# Designing an antibody Fv against a cyanobacterial DUF4926 protein

Target, a DUF4926 domain-containing protein from Cyanophyceae: MNETIKLLDVVALTEDLPEVNLYRGQVGTIVEILAGGKAFEVEFCDPSGRTYESLGLQPEQFIVLYFAPVSRAYSSFQVNEPR

Starting Fv, numbered sequentially along each chain: VH: QVQLVESGGGLVQPGGSLRLSCAASGLTVRRNYMNWVRQAPGKGLEWVSVIQTDGSTNYADSVKGRFTISRHNSKNTLYLEMNSLRPEDTAVYYCARQLPIVSVGMTVWGQGTTVTVSS VL: DIQLTQSPSSLSASVGDRVTITCQASQDISDNLNWYQQKPGKAPKLLIYDADYLRTGVPSRFSASGSGTDFTFTISSLQPEDIATYYCQHDDGSDSGTATFGGGTKVEIK

Backbone model:
Amino acid sequence: MNETIKLLDVVALTEDLPEVNLYRGQVGTIVEILAGGKAFEVEFCDPSGRTYESLGLQPEQFIVLYFAPVSRAYSSFQVNEPR
Amino acid sequence: QVQLVESGGGLVQPGGSLRLSCAASGLTVRRNYMNWVRQAPGKGLEWVSVIQTDGSTNYADSVKGRFTISRHNSKNTLYLEMNSLRPEDTAVYYCARQLPIVSVGMTVWGQGTTVTVSS
Amino acid sequence: DIQLTQSPSSLSASVGDRVTITCQASQDISDNLNWYQQKPGKAPKLLIYDADYLRTGVPSRFSASGSGTDFTFTISSLQPEDIATYYCQHDDGSDSGTATFGGGTKVEIK
């Protein structure tokens, strides 16, 4: 199942945005959900927590990051092979 | 934290000029639609001008030919140059950010700077 | 040009009352209508966009509806902190980047 993008999700850019000095892999935080989930305000902070850029992004421009293990169902490597 | 801070307001005589500034931090002025909105004492909000990401501009009829919106990209600052000022231009002037990719209104506002046009 | 007419221009209500404000556009603007709150001495604050989407962090007692030319903004149970002037606003989202505000509605507590 695709998960819903939520407030305070941590995300990484999937593309370069050189006009604002942002590049693929840079990490930001969802601070606002806009247009019914069609756009998001994403803040990019330095290590001290200071916002150095904030802009509107579409879901295709980032991926949600996790640093805790995600749950998934265990499955066997031999899942239901016919004999 | 995203912030817009206006400055440059003051007292000026009719026919005079002022330049307002709006310094942005935490967002890039060139990558947003930037607006000026004013509010005369005891009155409602009046949209004044916009500069879009491509540099195109538009103005309210009440200020066309007298006001010029511009920006300085390396200073990350929006400007409103006001010429031939009239008493009815007396107002608090706000700058406001509008996202270019969706129409959701003005999501970030400054606290305003006051312009008084009086003899 | 689009004109927005708000009604009423002011109102007084008691804490807990339902408050309703209307905004009428001079022509069909679809859902392209936003609502702002401005408390005395402060900058305006966007509450609702595209007629009925509540902005993140805005209390659920605020709501709005409408399409076309007739729009309604509602506070379901008025609180003391809701004393403010409320504005509707239309963006000409197609091309010019222009904006229009309604005349405002001042809300006071009896």

All structures and binding effects here are computed predictions, however plausible, and none has been measured.

## Round 1

Problem: Heavy Gly26, in CDR-H1, makes a backbone-to-backbone hydrogen bond with target Ser54. What does Gly26Val do?

Solution: No real change is predicted, so the starting design remains the baseline. Valine keeps the bond and packs against target Glu53 and Ser54, while heavy Arg30 gains a salt bridge to target Glu19. Heavy Gln1 and Thr28 each lose a backbone hydrogen bond, perhaps cancelling the benefit.

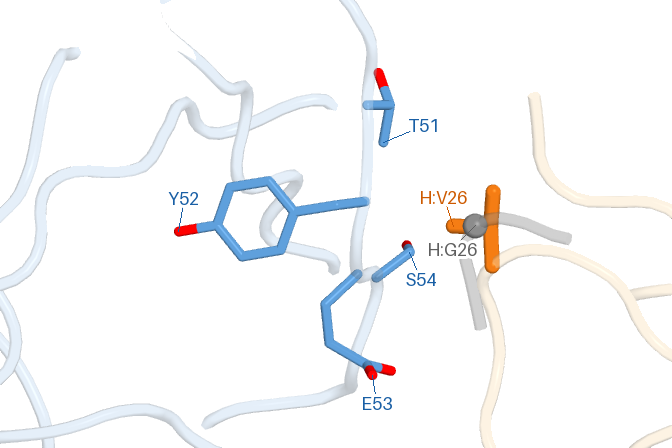
Heavy Gly26Val beside target Thr51 to Ser54, with the old side chain gray, the new one orange and target residues blue. Only one of the repeated predictions is pictured each time, with dashes for its possible hydrogen bonds; the text counts only contacts that most of the models share.

## Round 2

Problem: Light Thr56, in CDR-L2, touches target Leu7 and Glu32 and hydrogen-bonds to the Ile33 backbone. How does Thr56Leu fare?

Solution: It gives a predicted loss, and threonine stays. The complex cannot be modelled reliably. Leucine is larger and has no hydroxyl, and either difference could matter.

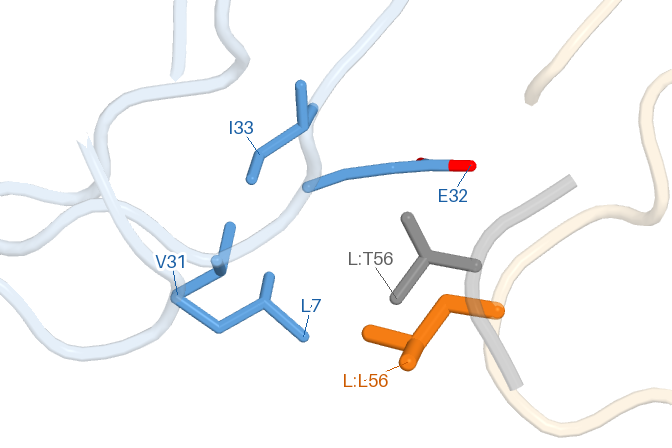
Light Thr56Leu with target Leu7, Val31, Glu32 and Ile33.

## Round 3

Problem: Heavy Thr28 packs against target Val20 and hydrogen-bonds to Glu53 through both side chain and backbone. Heavy Arg97 forms a salt bridge with target Glu41, and light Tyr53 grazes target Gly36. What follows from heavy Thr28Ile and Arg97Asn with light Tyr53Phe?

Solution: A large predicted loss leaves the baseline unchanged. No dependable binding geometry emerges. Removing a hydroxyl and a positive charge that each face a glutamate is plausibly costly, but no single substitution can be blamed.

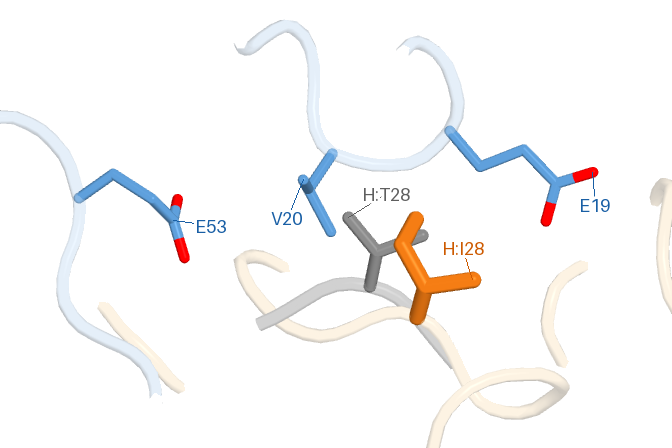
Heavy Thr28Ile near target Glu19, Val20 and Glu53.

## Round 4

Problem: Besides heavy Gly26 bonding to target Ser54, heavy Leu27 brushes target Glu53 and Ser54, and heavy Arg31 packs against target Glu19 and Val20, forming a salt bridge with the former. What if heavy Gly26Leu, Leu27Asn and Arg31Asn are combined?

Solution: The prediction is about level, and the baseline holds. Leu26 rests against target Thr51, Tyr52 and Ser54, both asparagines hydrogen-bond to target Glu53, and heavy Arg30 forms a salt bridge with it. The backbone bonds of heavy positions 26 and 28 and the Arg31 salt bridge disappear, so the loop seems to trade one set of contacts for another.

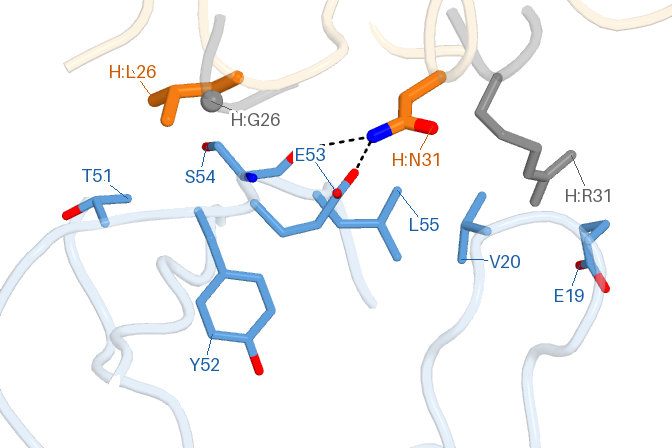
Heavy Gly26Leu and Arg31Asn with target Glu19, Val20 and Thr51 to Leu55.

## Round 5

Problem: Heavy Gly26 bonds to target Ser54, heavy Thr28 holds target Val20 and Glu53, and heavy Arg30 just reaches target Glu19. How do Gly26Val, Thr28Ile and Arg30Asp perform together?

Solution: The trio is dropped after a large predicted loss. Its placement on the target is uncertain. Gly26Val alone is neutral, so suspicion falls on the missing Thr28 hydroxyl, on placing aspartate near a glutamate, or both.

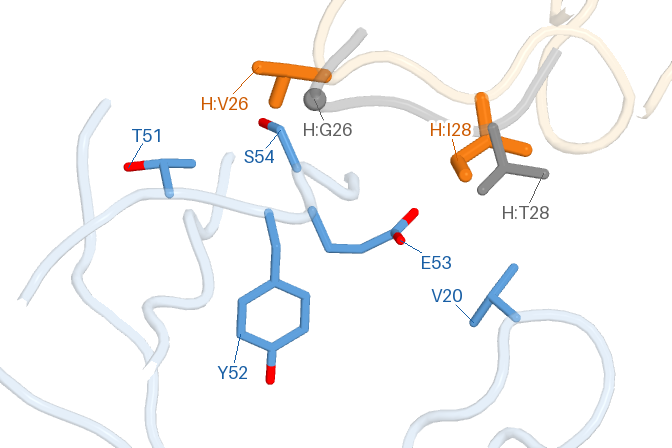
Heavy Gly26Val and Thr28Ile with target Val20 and Thr51 to Ser54.

## Round 6

Problem: Heavy Thr28 lies against target Val20 while bonding to Glu53. What is the effect of Thr28Val alone?

Solution: The predicted loss is large, and Thr28 is retained. No trustworthy complex results. Valine has nearly threonine's shape, with a methyl replacing the hydroxyl, so the side-chain hydrogen bond to target Glu53 is probably what matters.

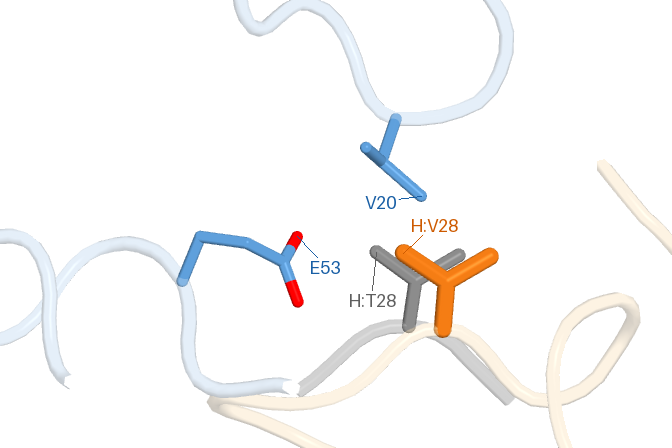
Heavy Thr28Val beside target Val20 and Glu53.

## Round 7

Problem: Heavy Leu99, in CDR-H3, packs against target Gly56. What comes of Leu99Val?

Solution: A predicted gain makes this the new baseline. Val99 contacts target Leu34 instead, and heavy Val104 joins it there. The shorter side chain may let the loop settle against this leucine, burying nonpolar surface.

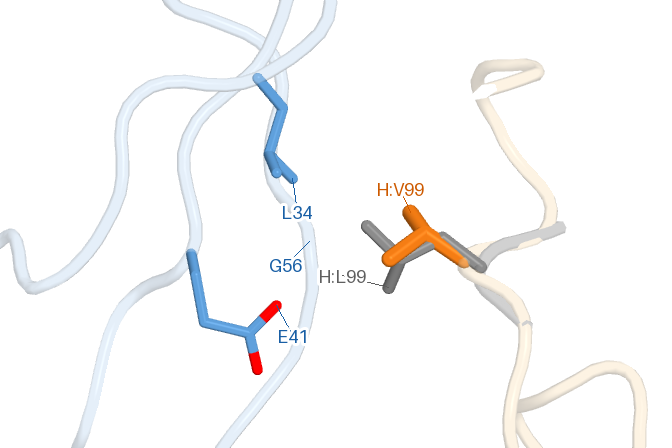
Heavy Leu99Val with target Leu34, Glu41 and Gly56.

## Round 8

Problem: Heavy Gly26 has its backbone bond to target Ser54, heavy Arg30 skims target Glu19, and heavy Ser103 makes no lasting contact. What do Gly26Ser, Arg30Ser and Ser103Asn do together?

Solution: They bring a predicted gain, and all three enter the baseline. Ser26 keeps the Ser54 bond, packs against target Thr51 and hydrogen-bonds to its backbone. Ser30 and Asn103 have no stable contacts, and light Thr56 loses its bond to target Ile33. The new Ser26 bond is a plausible explanation, but its contribution is not isolated.

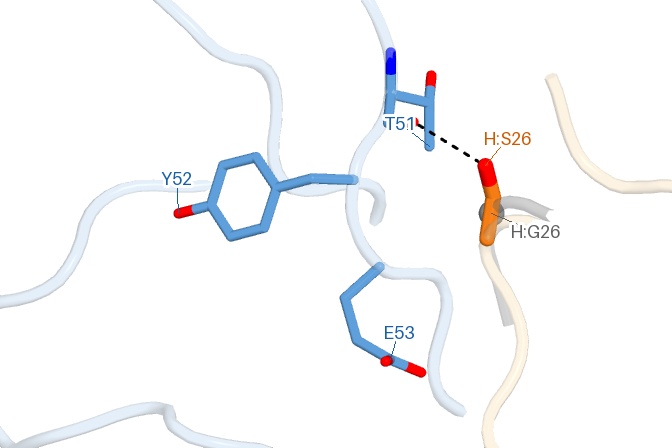
Heavy Gly26Ser beside target Thr51, Tyr52 and Glu53.

## Round 9

Problem: Heavy Ser26 now bonds to the backbones of target Thr51 and Ser54. Where does Ser26Gln lead?

Solution: It leads to a predicted loss, so serine stays. Glutamine makes the same contacts, which therefore do not explain the result. Holding a longer, more flexible side chain in place may cost more.

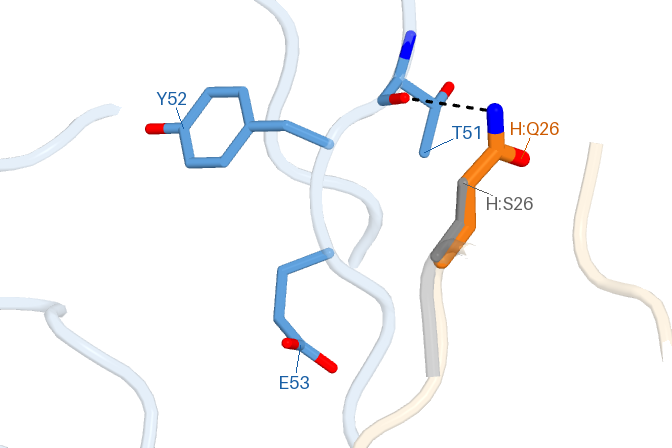
Heavy Ser26Gln beside target Thr51, Tyr52 and Glu53.

## Round 10

Problem: In the baseline, heavy Ile101 of CDR-H3 nestles against target Ala39, Gly56, Leu57 and Gln58. How does Ile101Tyr compare?

Solution: A loss is predicted, and isoleucine remains. Tyrosine finds no persistent contact, and heavy Val102 loses touch with target Ala39. The ring is probably too bulky for a spot that suits a branched aliphatic group.

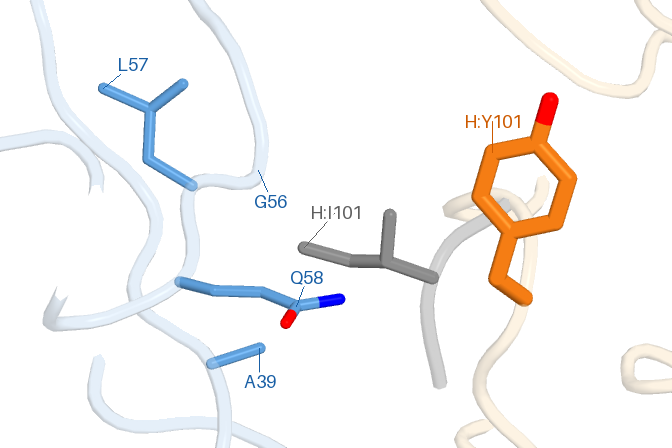
Heavy Ile101Tyr with target Ala39, Gly56, Leu57 and Gln58.

## Round 11

Problem: Heavy Arg31 packs against target Glu19 and Val20, with no salt bridge in the current baseline. What happens with Arg31Val?

Solution: The baseline takes up Val31 on a predicted gain. It touches the same two residues, so the contacts alone do not account for the difference. A compact nonpolar group may cover target Val20 more cheaply than a flexible, charged one.

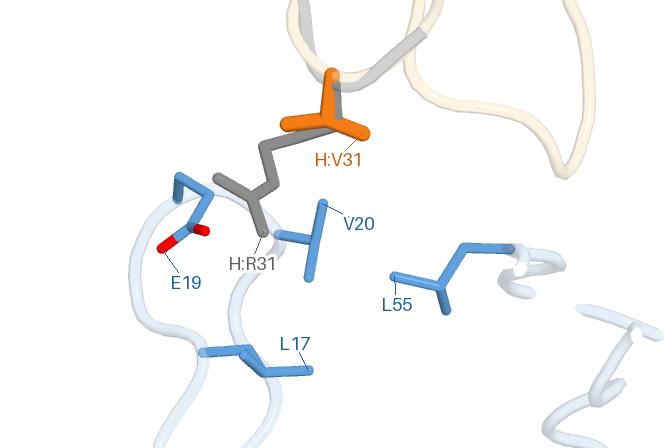
Heavy Arg31Val with target Leu17, Glu19, Val20 and Leu55.

## Round 12

Problem: Heavy Thr28 still touches target Val20 and bonds twice to Glu53. What does Thr28Pro change?

Solution: Proline incurs a large predicted loss and is set aside. It packs against target Val20, Glu53 and Leu55, and heavy Ser26 reaches target Tyr52, but both bonds to Glu53 vanish. Proline has neither a hydroxyl nor a backbone NH to donate, and extra packing apparently cannot compensate.

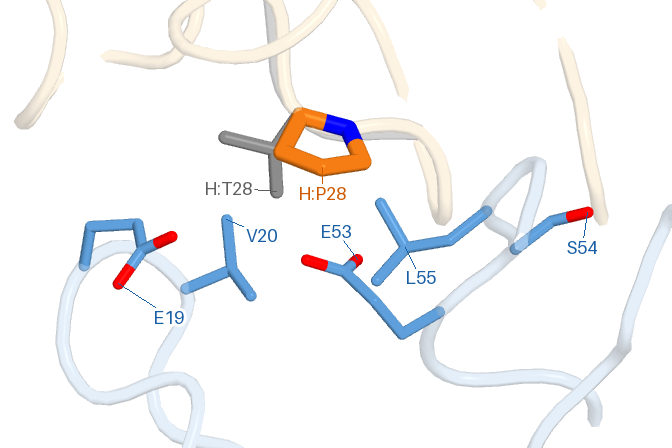
Heavy Thr28Pro with target Glu19, Val20 and Glu53 to Leu55.

## Round 13

Problem: Light Arg55, in CDR-L2, lies along target Glu32 and forms a salt bridge with it. What results from Arg55His?

Solution: Arginine is kept, since histidine gives a predicted loss. Only a hydrogen bond to Glu32 remains. Shorter and mostly uncharged at neutral pH, histidine is likely a poorer partner for the carboxylate.

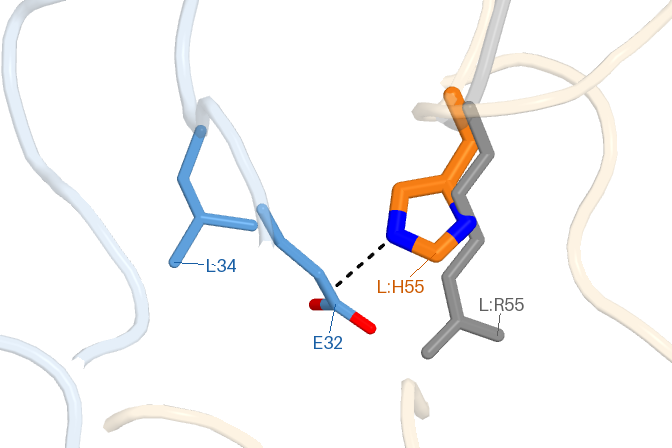
Light Arg55His with target Glu32 and Leu34.

## Round 14

Problem: Heavy Leu27 only brushes target Glu53 and Ser54. What does Leu27Asn do by itself?

Solution: The outcome is a large predicted loss, and the baseline stands. The Fv has no well-defined position on the target. Leucine may support the shape of CDR-H1, but asparagine is tolerated with different neighbours in round 4, so any such role depends on context.

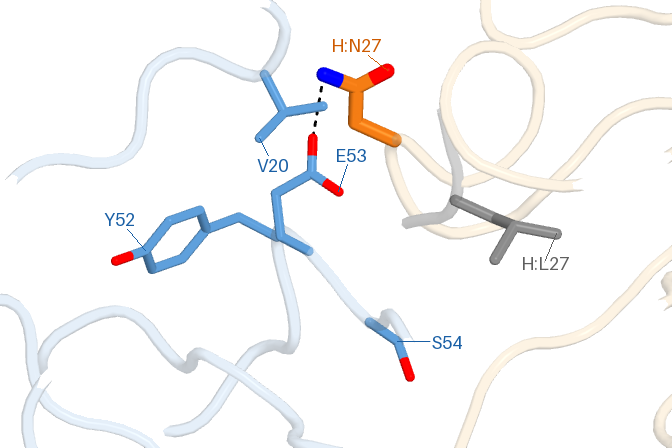
Heavy Leu27Asn with target Val20, Tyr52, Glu53 and Ser54.

## Round 15

Problem: Given the same faint contact of heavy Leu27 with target Glu53 and Ser54, how does Leu27Phe fare?

Solution: Predicted binding is essentially unchanged, and leucine stays. Phenylalanine packs against target Ser54 without evident benefit. In this version of the loop, either large hydrophobic side chain seems to serve.

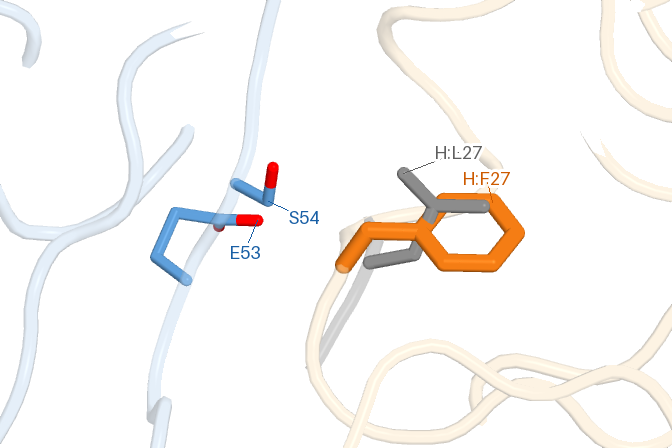
Heavy Leu27Phe beside target Glu53 and Ser54.

## The resulting design

The best design carries heavy Gly26Ser, Arg30Ser, Arg31Val, Leu99Val and Ser103Asn, with the light chain unaltered. It shows a large predicted gain over the start, and its interface is modelled with confidence.

Its sequence: VH: QVQLVESGGGLVQPGGSLRLSCAASSLTVSVNYMNWVRQAPGKGLEWVSVIQTDGSTNYADSVKGRFTISRHNSKNTLYLEMNSLRPEDTAVYYCARQVPIVNVGMTVWGQGTTVTVSS VL: DIQLTQSPSSLSASVGDRVTITCQASQDISDNLNWYQQKPGKAPKLLIYDADYLRTGVPSRFSASGSGTDFTFTISSLQPEDIATYYCQHDDGSDSGTATFGGGTKVEIK

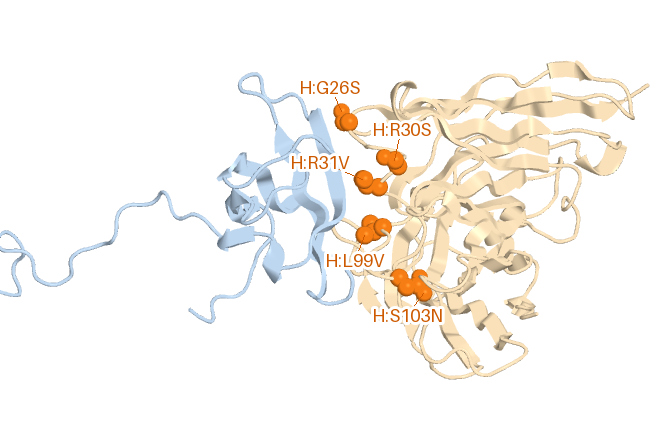
The final complex, with the target pale blue, the binder pale orange and side chains that differ from the start as orange spheres.

## What this target wants

The predictions favor polar partners for the target's glutamates. Heavy Thr28 bonds to target Glu53, and every design that replaces it suffers a large predicted loss. Light Arg55 pairs with target Glu32. Heavy Arg97 pairs with target Glu41, though its value is never tested alone.

They also favor compact aliphatic side chains on the nonpolar patches: heavy Val99 and Val104 on target Leu34, heavy Ile101 and Val102 around target Ala39, and heavy Val31 on target Val20. Along the target's backbone, heavy Ser26 bonds to Thr51 and Ser54, and light Tyr49 bonds to Ile33 and Ala35.

The changes to avoid, by these predictions, are removing the hydroxyl at heavy 28, giving up the charge at light 55, and making heavy 27 polar on its own. Larger residues are also disfavored in the cases of glutamine at heavy 26, tyrosine at heavy 101 and leucine at light 56.